Editing a nanobody against a mycobacterial DivIVA domain-containing protein

Target sequence: MDRRRIGDGRSAARTRSVRLRSQSMSEPSGGLTADAVRSATFSKPPLGKRGYDPKSVRDFLALTARRLEGRGHLCAADVRSIRFPKPPLGRRGYHDGEVDEYMVTVAAAIAALDGQ

Starting nanobody: EVQLVESGGGLVQPGGSLRLSCAASGRTFSLKDMAWFRQAPGQEREFVAGINWVLGITLYADSVRGRFTNSRDNSKNTLYLQMNSLRAEDTAVYYCAAGRDFTFGEEIYEPGMDYWGQGTLVTVSS

Folding the sequences together gives this model.
Amino acid sequence: MDRRRIGDGRSAARTRSVRLRSQSMSEPSGGLTADAVRSATFSKPPLGKRGYDPKSVRDFLALTARRLEGRGHLCAADVRSIRFPKPPLGRRGYHDGEVDEYMVTVAAAIAALDGQ
Amino acid sequence: EVQLVESGGGLVQPGGSLRLSCAASGRTFSLKDMAWFRQAPGQEREFVAGINWVLGITLYADSVRGRFTNSRDNSKNTLYLQMNSLRAEDTAVYYCAAGRDFTFGEEIYEPGMDYWGQGTLVTVSS
């Protein structure tokens, strides 16, 4: 069933965004796959904080997923320099600290590809 | 309807530089990204560089990263490609492309392009 959350829009992984299951198959250090990136989730920020715009974060993660599949043109420097806008006033987006921490993981995984 | 007109192609020696321009006209307010592609004889068209202003990001193919710089006029109607340290393998017809309906899903730079220019030839040869 709940792998299908994977199928049914979103898998059950509600707060496991940062530590998605380690990759199956003896993957390299970092363990990040395109599927993990596509299914990453983030909490809302504390009340009074706006966080990052969810669409902008999701769109960027799609670029990173493509890169992890050996396609696309995103490099580690692009990941390190990305600046996400805030959501519209009055709305809370994604927890900025959680997204920032995840971007460190993404940058490291993509840097391993660039170092080749 | 959008029209794209490339210019600035020509013959240059290895190590040289060229600056390509792509002027967009027509209903340009609907555009969300613009990009350069190139095609050498007998090869598939390949992505070179692009700007997506939904995300505010500029992307480059690995083969040109660090040598080519993509930039946009403040009016947002003209895209430039500064090509430095040119090599024989950069010889190709360079096409400007632009897209209206942009979403980061699967194919943001090839299948998503709605408008294409006629191309400008760049030849890098001694």

The site combines the target's helical residues K55, S56, D59, F60, A62, L63, R66 and D78 with its loop residues R71, H73, L74, C75 and I82. The nanobody meets it with CDR2, CDR3 and the framework residues F47 and R65. Numbering runs sequentially along each chain, without an antibody scheme.

All structures and outcomes here come from computer predictions, not measurements. Each variant is built on and compared with the working design, the best so far, which is initially the starting nanobody.

1. What does L55F+Y109H do, with one edit in CDR2 and one in CDR3? Result: The pair is predicted to weaken binding and is dropped. In the working design, binder L55 lies against target S56 and D59, while binder Y109 rests on target R66, G72 and H73. Phenylalanine is bulkier than leucine, and histidine is smaller and more polar than tyrosine. Either could spoil the fit, but the variant cannot be placed reliably on the target.

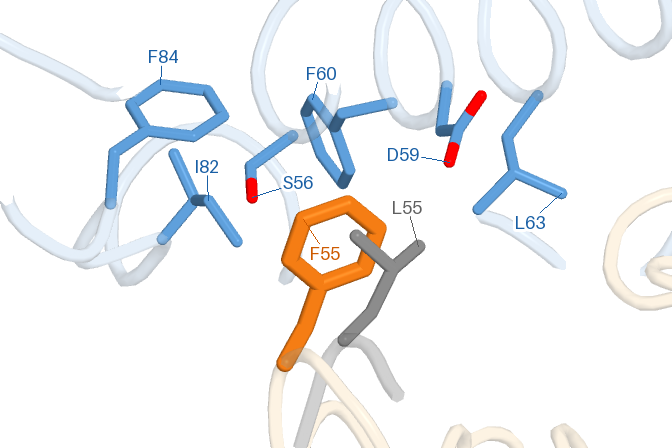
L55F near target S56, D59 and F60, with the old side chain in gray, the new one in orange and target residues in blue. These views use one predicted model apiece and draw its polar contacts as dashes; the text goes by what most predictions agree on, which may be fewer bonds.

2. How does I108D in CDR3 fare? Result: It is computed to be unfavorable. Binder I108 has no consistent contact with the target, and the aspartate variant's position is uncertain, so the contacts offer no explanation. Replacing a hydrophobic side chain with a charge might disturb the loop itself.

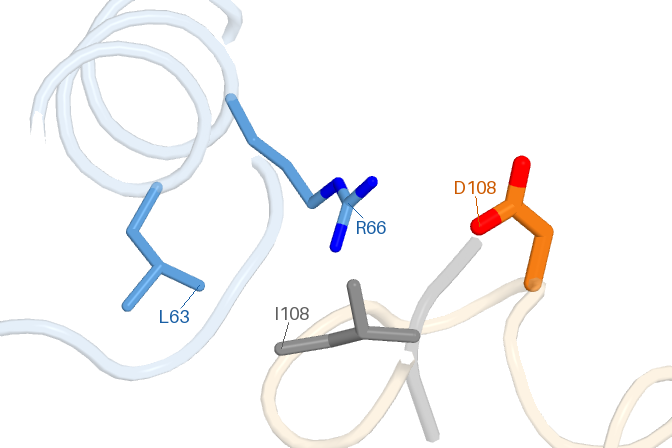
I108D overlaid on the earlier pose, with target L63 and R66.

3. What happens with I57R in CDR2? Result: Binding is predicted to weaken greatly. Binder I57 sits against the ring of target F60, and with arginine no dependable binding arrangement emerges. A long, charged side chain probably suits this hydrophobic spot poorly, so isoleucine stays.

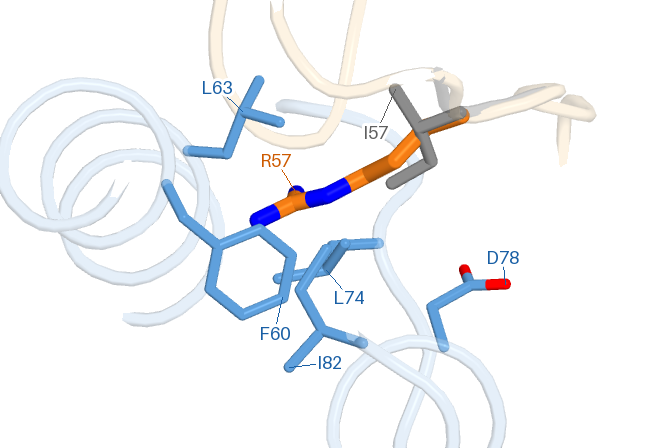
I57R overlaid on the earlier pose, with target F60, L63, L74 and D78.

4. What about V54M+I108N, spanning CDR2 and CDR3? Result: This combination is computed to be unfavorable and is set aside. Neither original residue touches the target consistently, and the variant's placement is unclear. The contacts cannot say whether the longer side chain at 54 or the polar one at 108 is responsible.

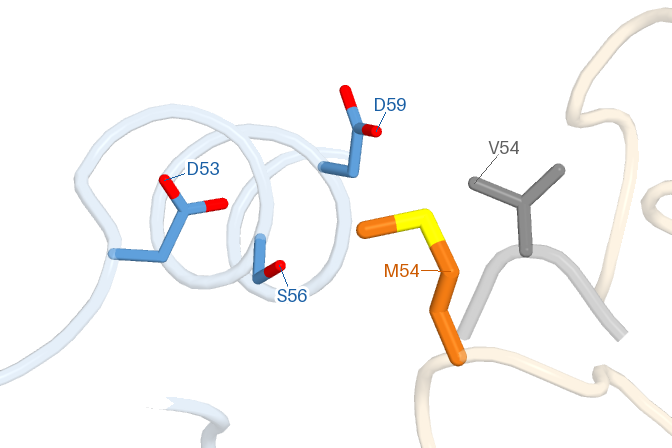
V54M with target D53, S56 and D59.

5. What comes of V54S+E106S, a serine in each of those loops? Result: The pair is predicted to strengthen binding and joins the working design. Binder position 54, formerly without a steady contact, now grazes target S56 and P85. Binder position 106 trades a backbone hydrogen bond to target R66 for a light touch. The nanobody shifts, and its Y109 leaves target G72 and H73. Smaller side chains may allow a better seating, though neither edit can be credited alone.

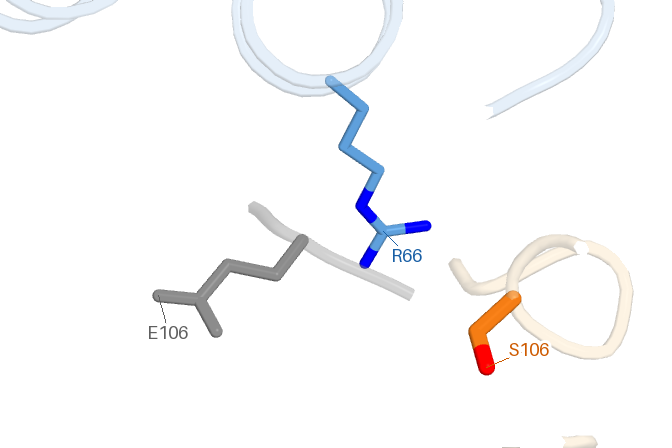
E106S beside target R66, with the old binder overlaid on the new pose.

6. What is the effect of S54N+L59Y, both in CDR2? Result: It is computed to be strongly unfavorable, and neither edit is kept. Before the edits, binder S54 brushes target S56 and P85, and binder L59 nestles against target L74 and D78. Afterward the complex is poorly defined. Both replacements are larger, so crowding at either position is plausible.

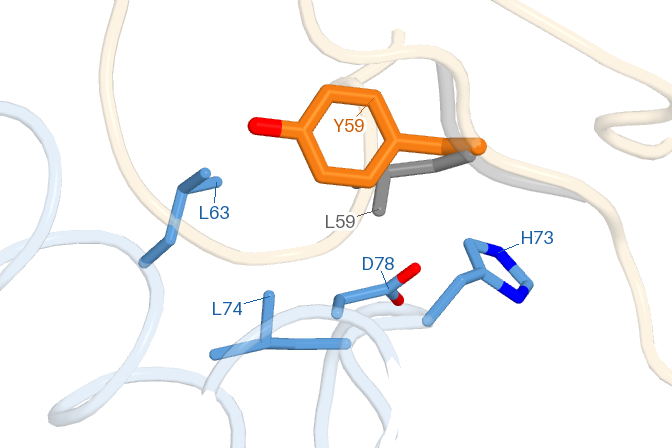
L59Y overlaid on the earlier pose, with target L63, H73, L74 and D78.

7. How does L59V+I108L, in CDR2 and CDR3, compare? Result: Predicted binding weakens, so the working design stands. Valine is shorter than leucine and may fall short of target L74 and D78, which binder L59 reaches. Binder I108 has no regular target contact to lose. With no trustworthy placement for the variant, the cause remains open.

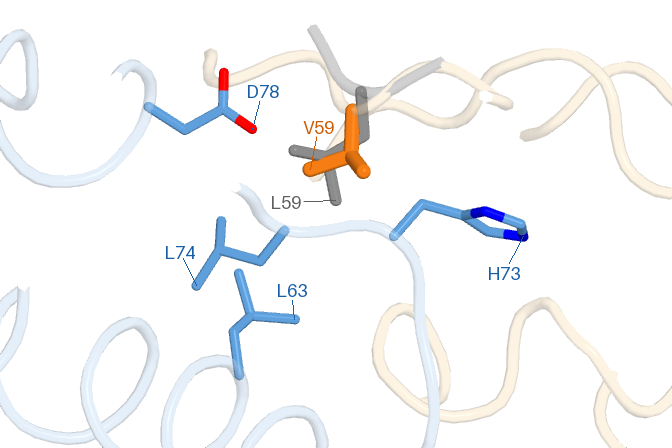
L59V with target L63, H73, L74 and D78.

8. What does G105D do in CDR3? Result: The edit is computed to be unfavorable and is discarded. Binder G105 has no steady target contact, whereas the aspartate lies against target R66 and forms a salt bridge with it. That gain does not explain the outcome. Perhaps the loop needs glycine's flexibility, or an exposed charge pair fails to repay the cost of shedding water.

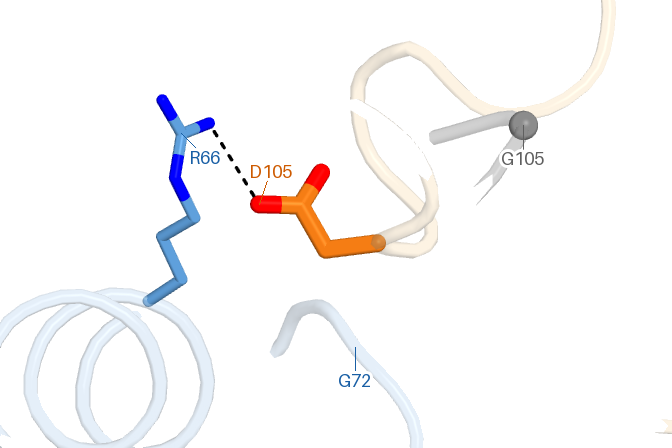
G105D with target R66 and G72, the old binder overlaid on the new pose.

9. What follows from L55Y+L59I in CDR2? Result: A large weakening of binding is predicted, and both leucines stay. In the working design, binder L55 contacts target S56 and F60, and binder L59 contacts target L74 and D78. The variant has no clear position on the target. Tyrosine adds bulk and isoleucine branches closer to the backbone, so either could upset a fit that depends on shape.

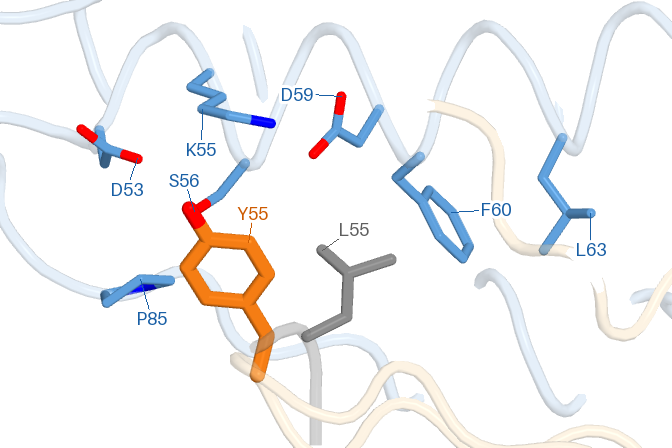
L55Y with nearby target residues, including S56, D59, F60 and L63.

10. How does F102S in CDR3 turn out? Result: It is computed to be unfavorable and is not adopted here. The ring of binder F102 covers target D59 and L63, while serine only skims D59. Losing hydrophobic contact with L63 is the likely cost.

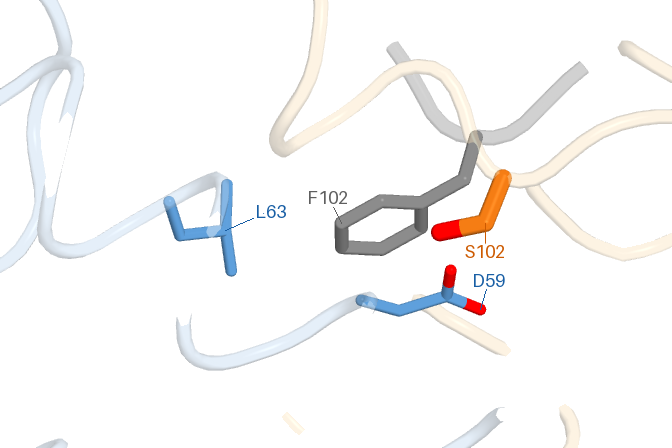
F102S with target D59 and L63.

11. What about N52V+F102S, which adds a CDR2 edit? Result: Together they are predicted to strengthen binding, and both carry forward. Binder position 102 again gives up target D59 and L63, this time just brushing target K55. Binder V52 lightly touches target L63, where asparagine had no consistent contact. Since F102S alone is unfavorable on the same background, N52V makes the difference, perhaps by restoring some nonpolar cover to L63. Its effect without F102S is untested.

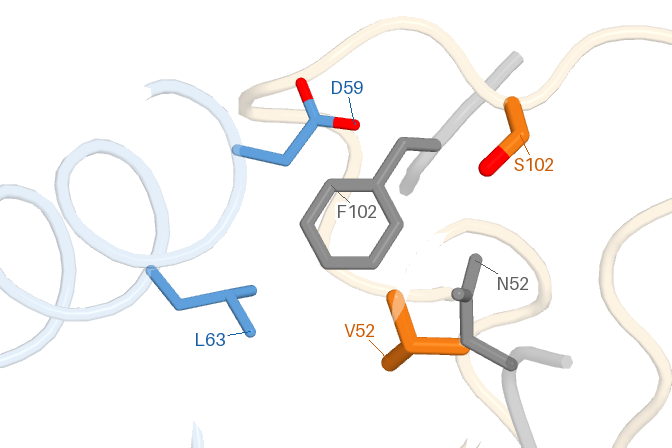
N52V+F102S with target D59 and L63.

12. What does S54Y+L55M do at neighboring CDR2 positions? Result: The pair is computed to be highly unfavorable and is dropped. In the current working design, binder S54 hydrogen-bonds to target D59, and binder L55 fits against target S56, D59 and F60. The variant cannot be located with confidence. Tyrosine may be too large to keep serine's bond, and flexible methionine may fit less snugly than leucine.

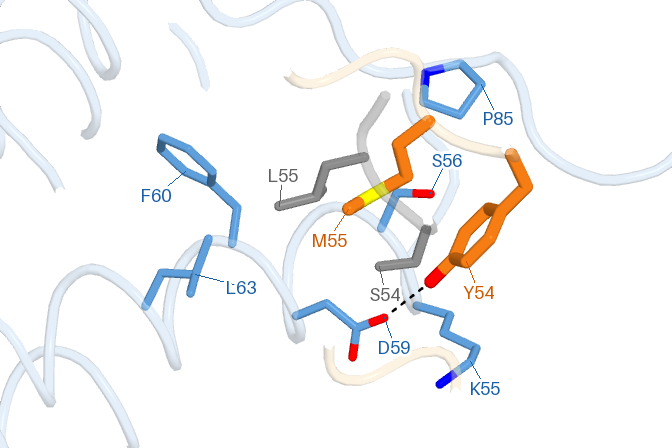
S54Y+L55M with nearby target residues, including K55, S56, D59 and F60.

13. What happens with E107A in CDR3? Result: It is predicted to strengthen binding and enters the working design. Binder E107 forms a salt bridge with target R66, which alanine only grazes. The nanobody shifts, settling its V52 against target L63 and giving its D101 a salt bridge with target K55, although D101 also nears the like-charged target D59. Releasing R66 may permit a better overall fit.

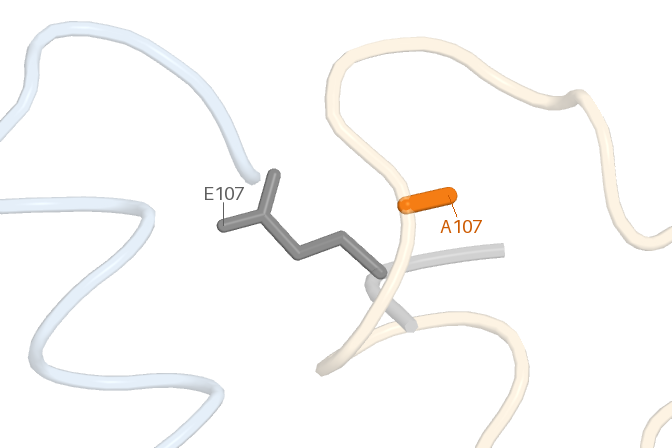
E107A, with the old binder overlaid on the new pose and no target residue close enough to be drawn.

14. How does S54Y+L55I in CDR2 fare? Result: Predicted binding weakens sharply, and the edits are left out. Binder Y54 lies along target K55 and S56 and hydrogen-bonds to target D53, replacing serine's bond to target D59. Binder I55 keeps leucine's contacts with target S56, F60 and I82 but loses D59. As the nanobody moves, its I57 and L59 reach target D78 and its Y109 reaches target G72. However, binder V52 leaves target L63, binder L59 leaves target H73, and the bridge from binder D101 to target K55 breaks. These losses apparently outweigh the gains, though the two edits cannot be separated.

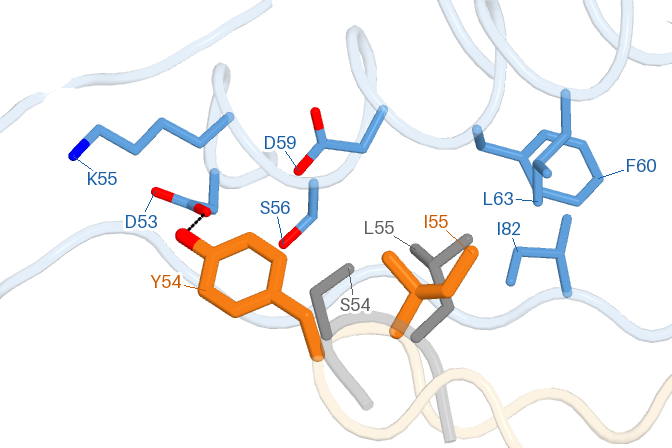
S54Y+L55I with nearby target residues, including D53, K55, S56, D59 and F60.

15. What does F104W+G105D do in CDR3? Result: It is computed to be unfavorable and is not kept. Binder F104 lightly touches target L63 and R66, whereas tryptophan only skims target D59. Binder D105 swaps glycine's faint contacts with target A62, L63 and R66 for close contact and a salt bridge with R66. The pose shifts, bringing binder Y109 to target G72 and moving binder D101 away from target D59. It also costs the D101 bridge to target K55 and the contact of binder L59 with target H73. Pairing with R66 may compete with these interactions, but the tryptophan could also contribute.

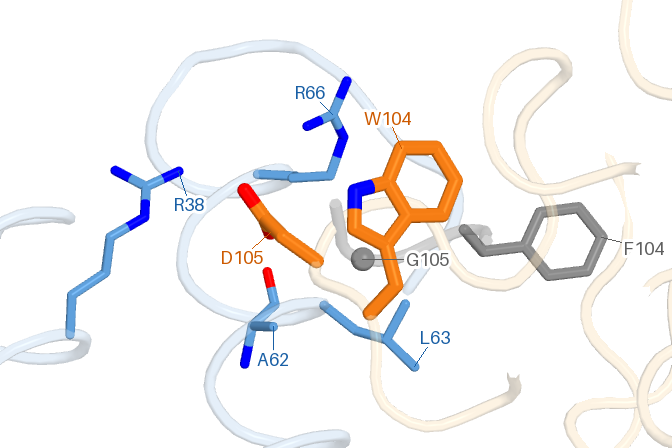
F104W+G105D with target R38, A62, L63 and R66.

The best design overall carries N52V+V54S+F102S+E106S+E107A. It has a confidently modelled interface and is predicted to bind far more strongly than the starting nanobody.

Final sequence: EVQLVESGGGLVQPGGSLRLSCAASGRTFSLKDMAWFRQAPGQEREFVAGIVWSLGITLYADSVRGRFTNSRDNSKNTLYLQMNSLRAEDTAVYYCAAGRDSTFGSAIYEPGMDYWGQGTLVTVSS

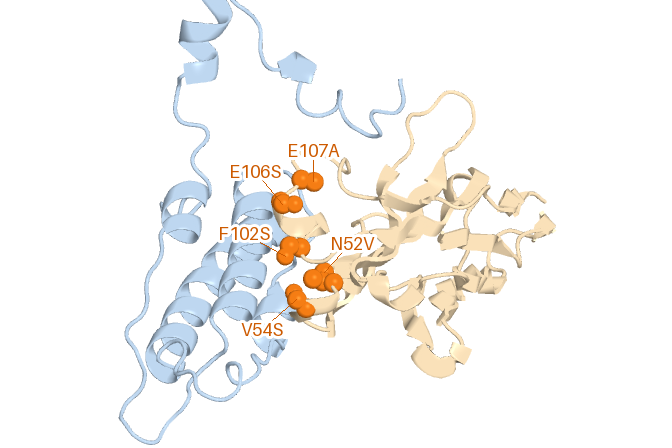
The whole final complex, with the target in pale blue, the binder in pale orange and side chains that differ from the start as orange spheres.

The predictions favor aliphatic CDR2 side chains over the target's hydrophobic residues: binder V52 on L63, L55 on F60 and I82, I57 on F60, and L59 on L63, H73 and L74. Small polar side chains suit target D59, which hydrogen-bonds to binder S54 and S102, although the serine at 102 is favored only alongside V52. Binder D101 supplies a negative charge for target K55. The framework's aromatic F47 and long R65, never edited, hold the target loop around H73 and C75.

The predictions argue against arginine at binder position 57, aspartate at 108, and acids at 105 or 107, even though those last two can pair with target R66. They also disfavor every variant that replaces L55 or L59 or puts a side chain larger than serine at 54, though these edits all come in pairs and their individual costs are unknown.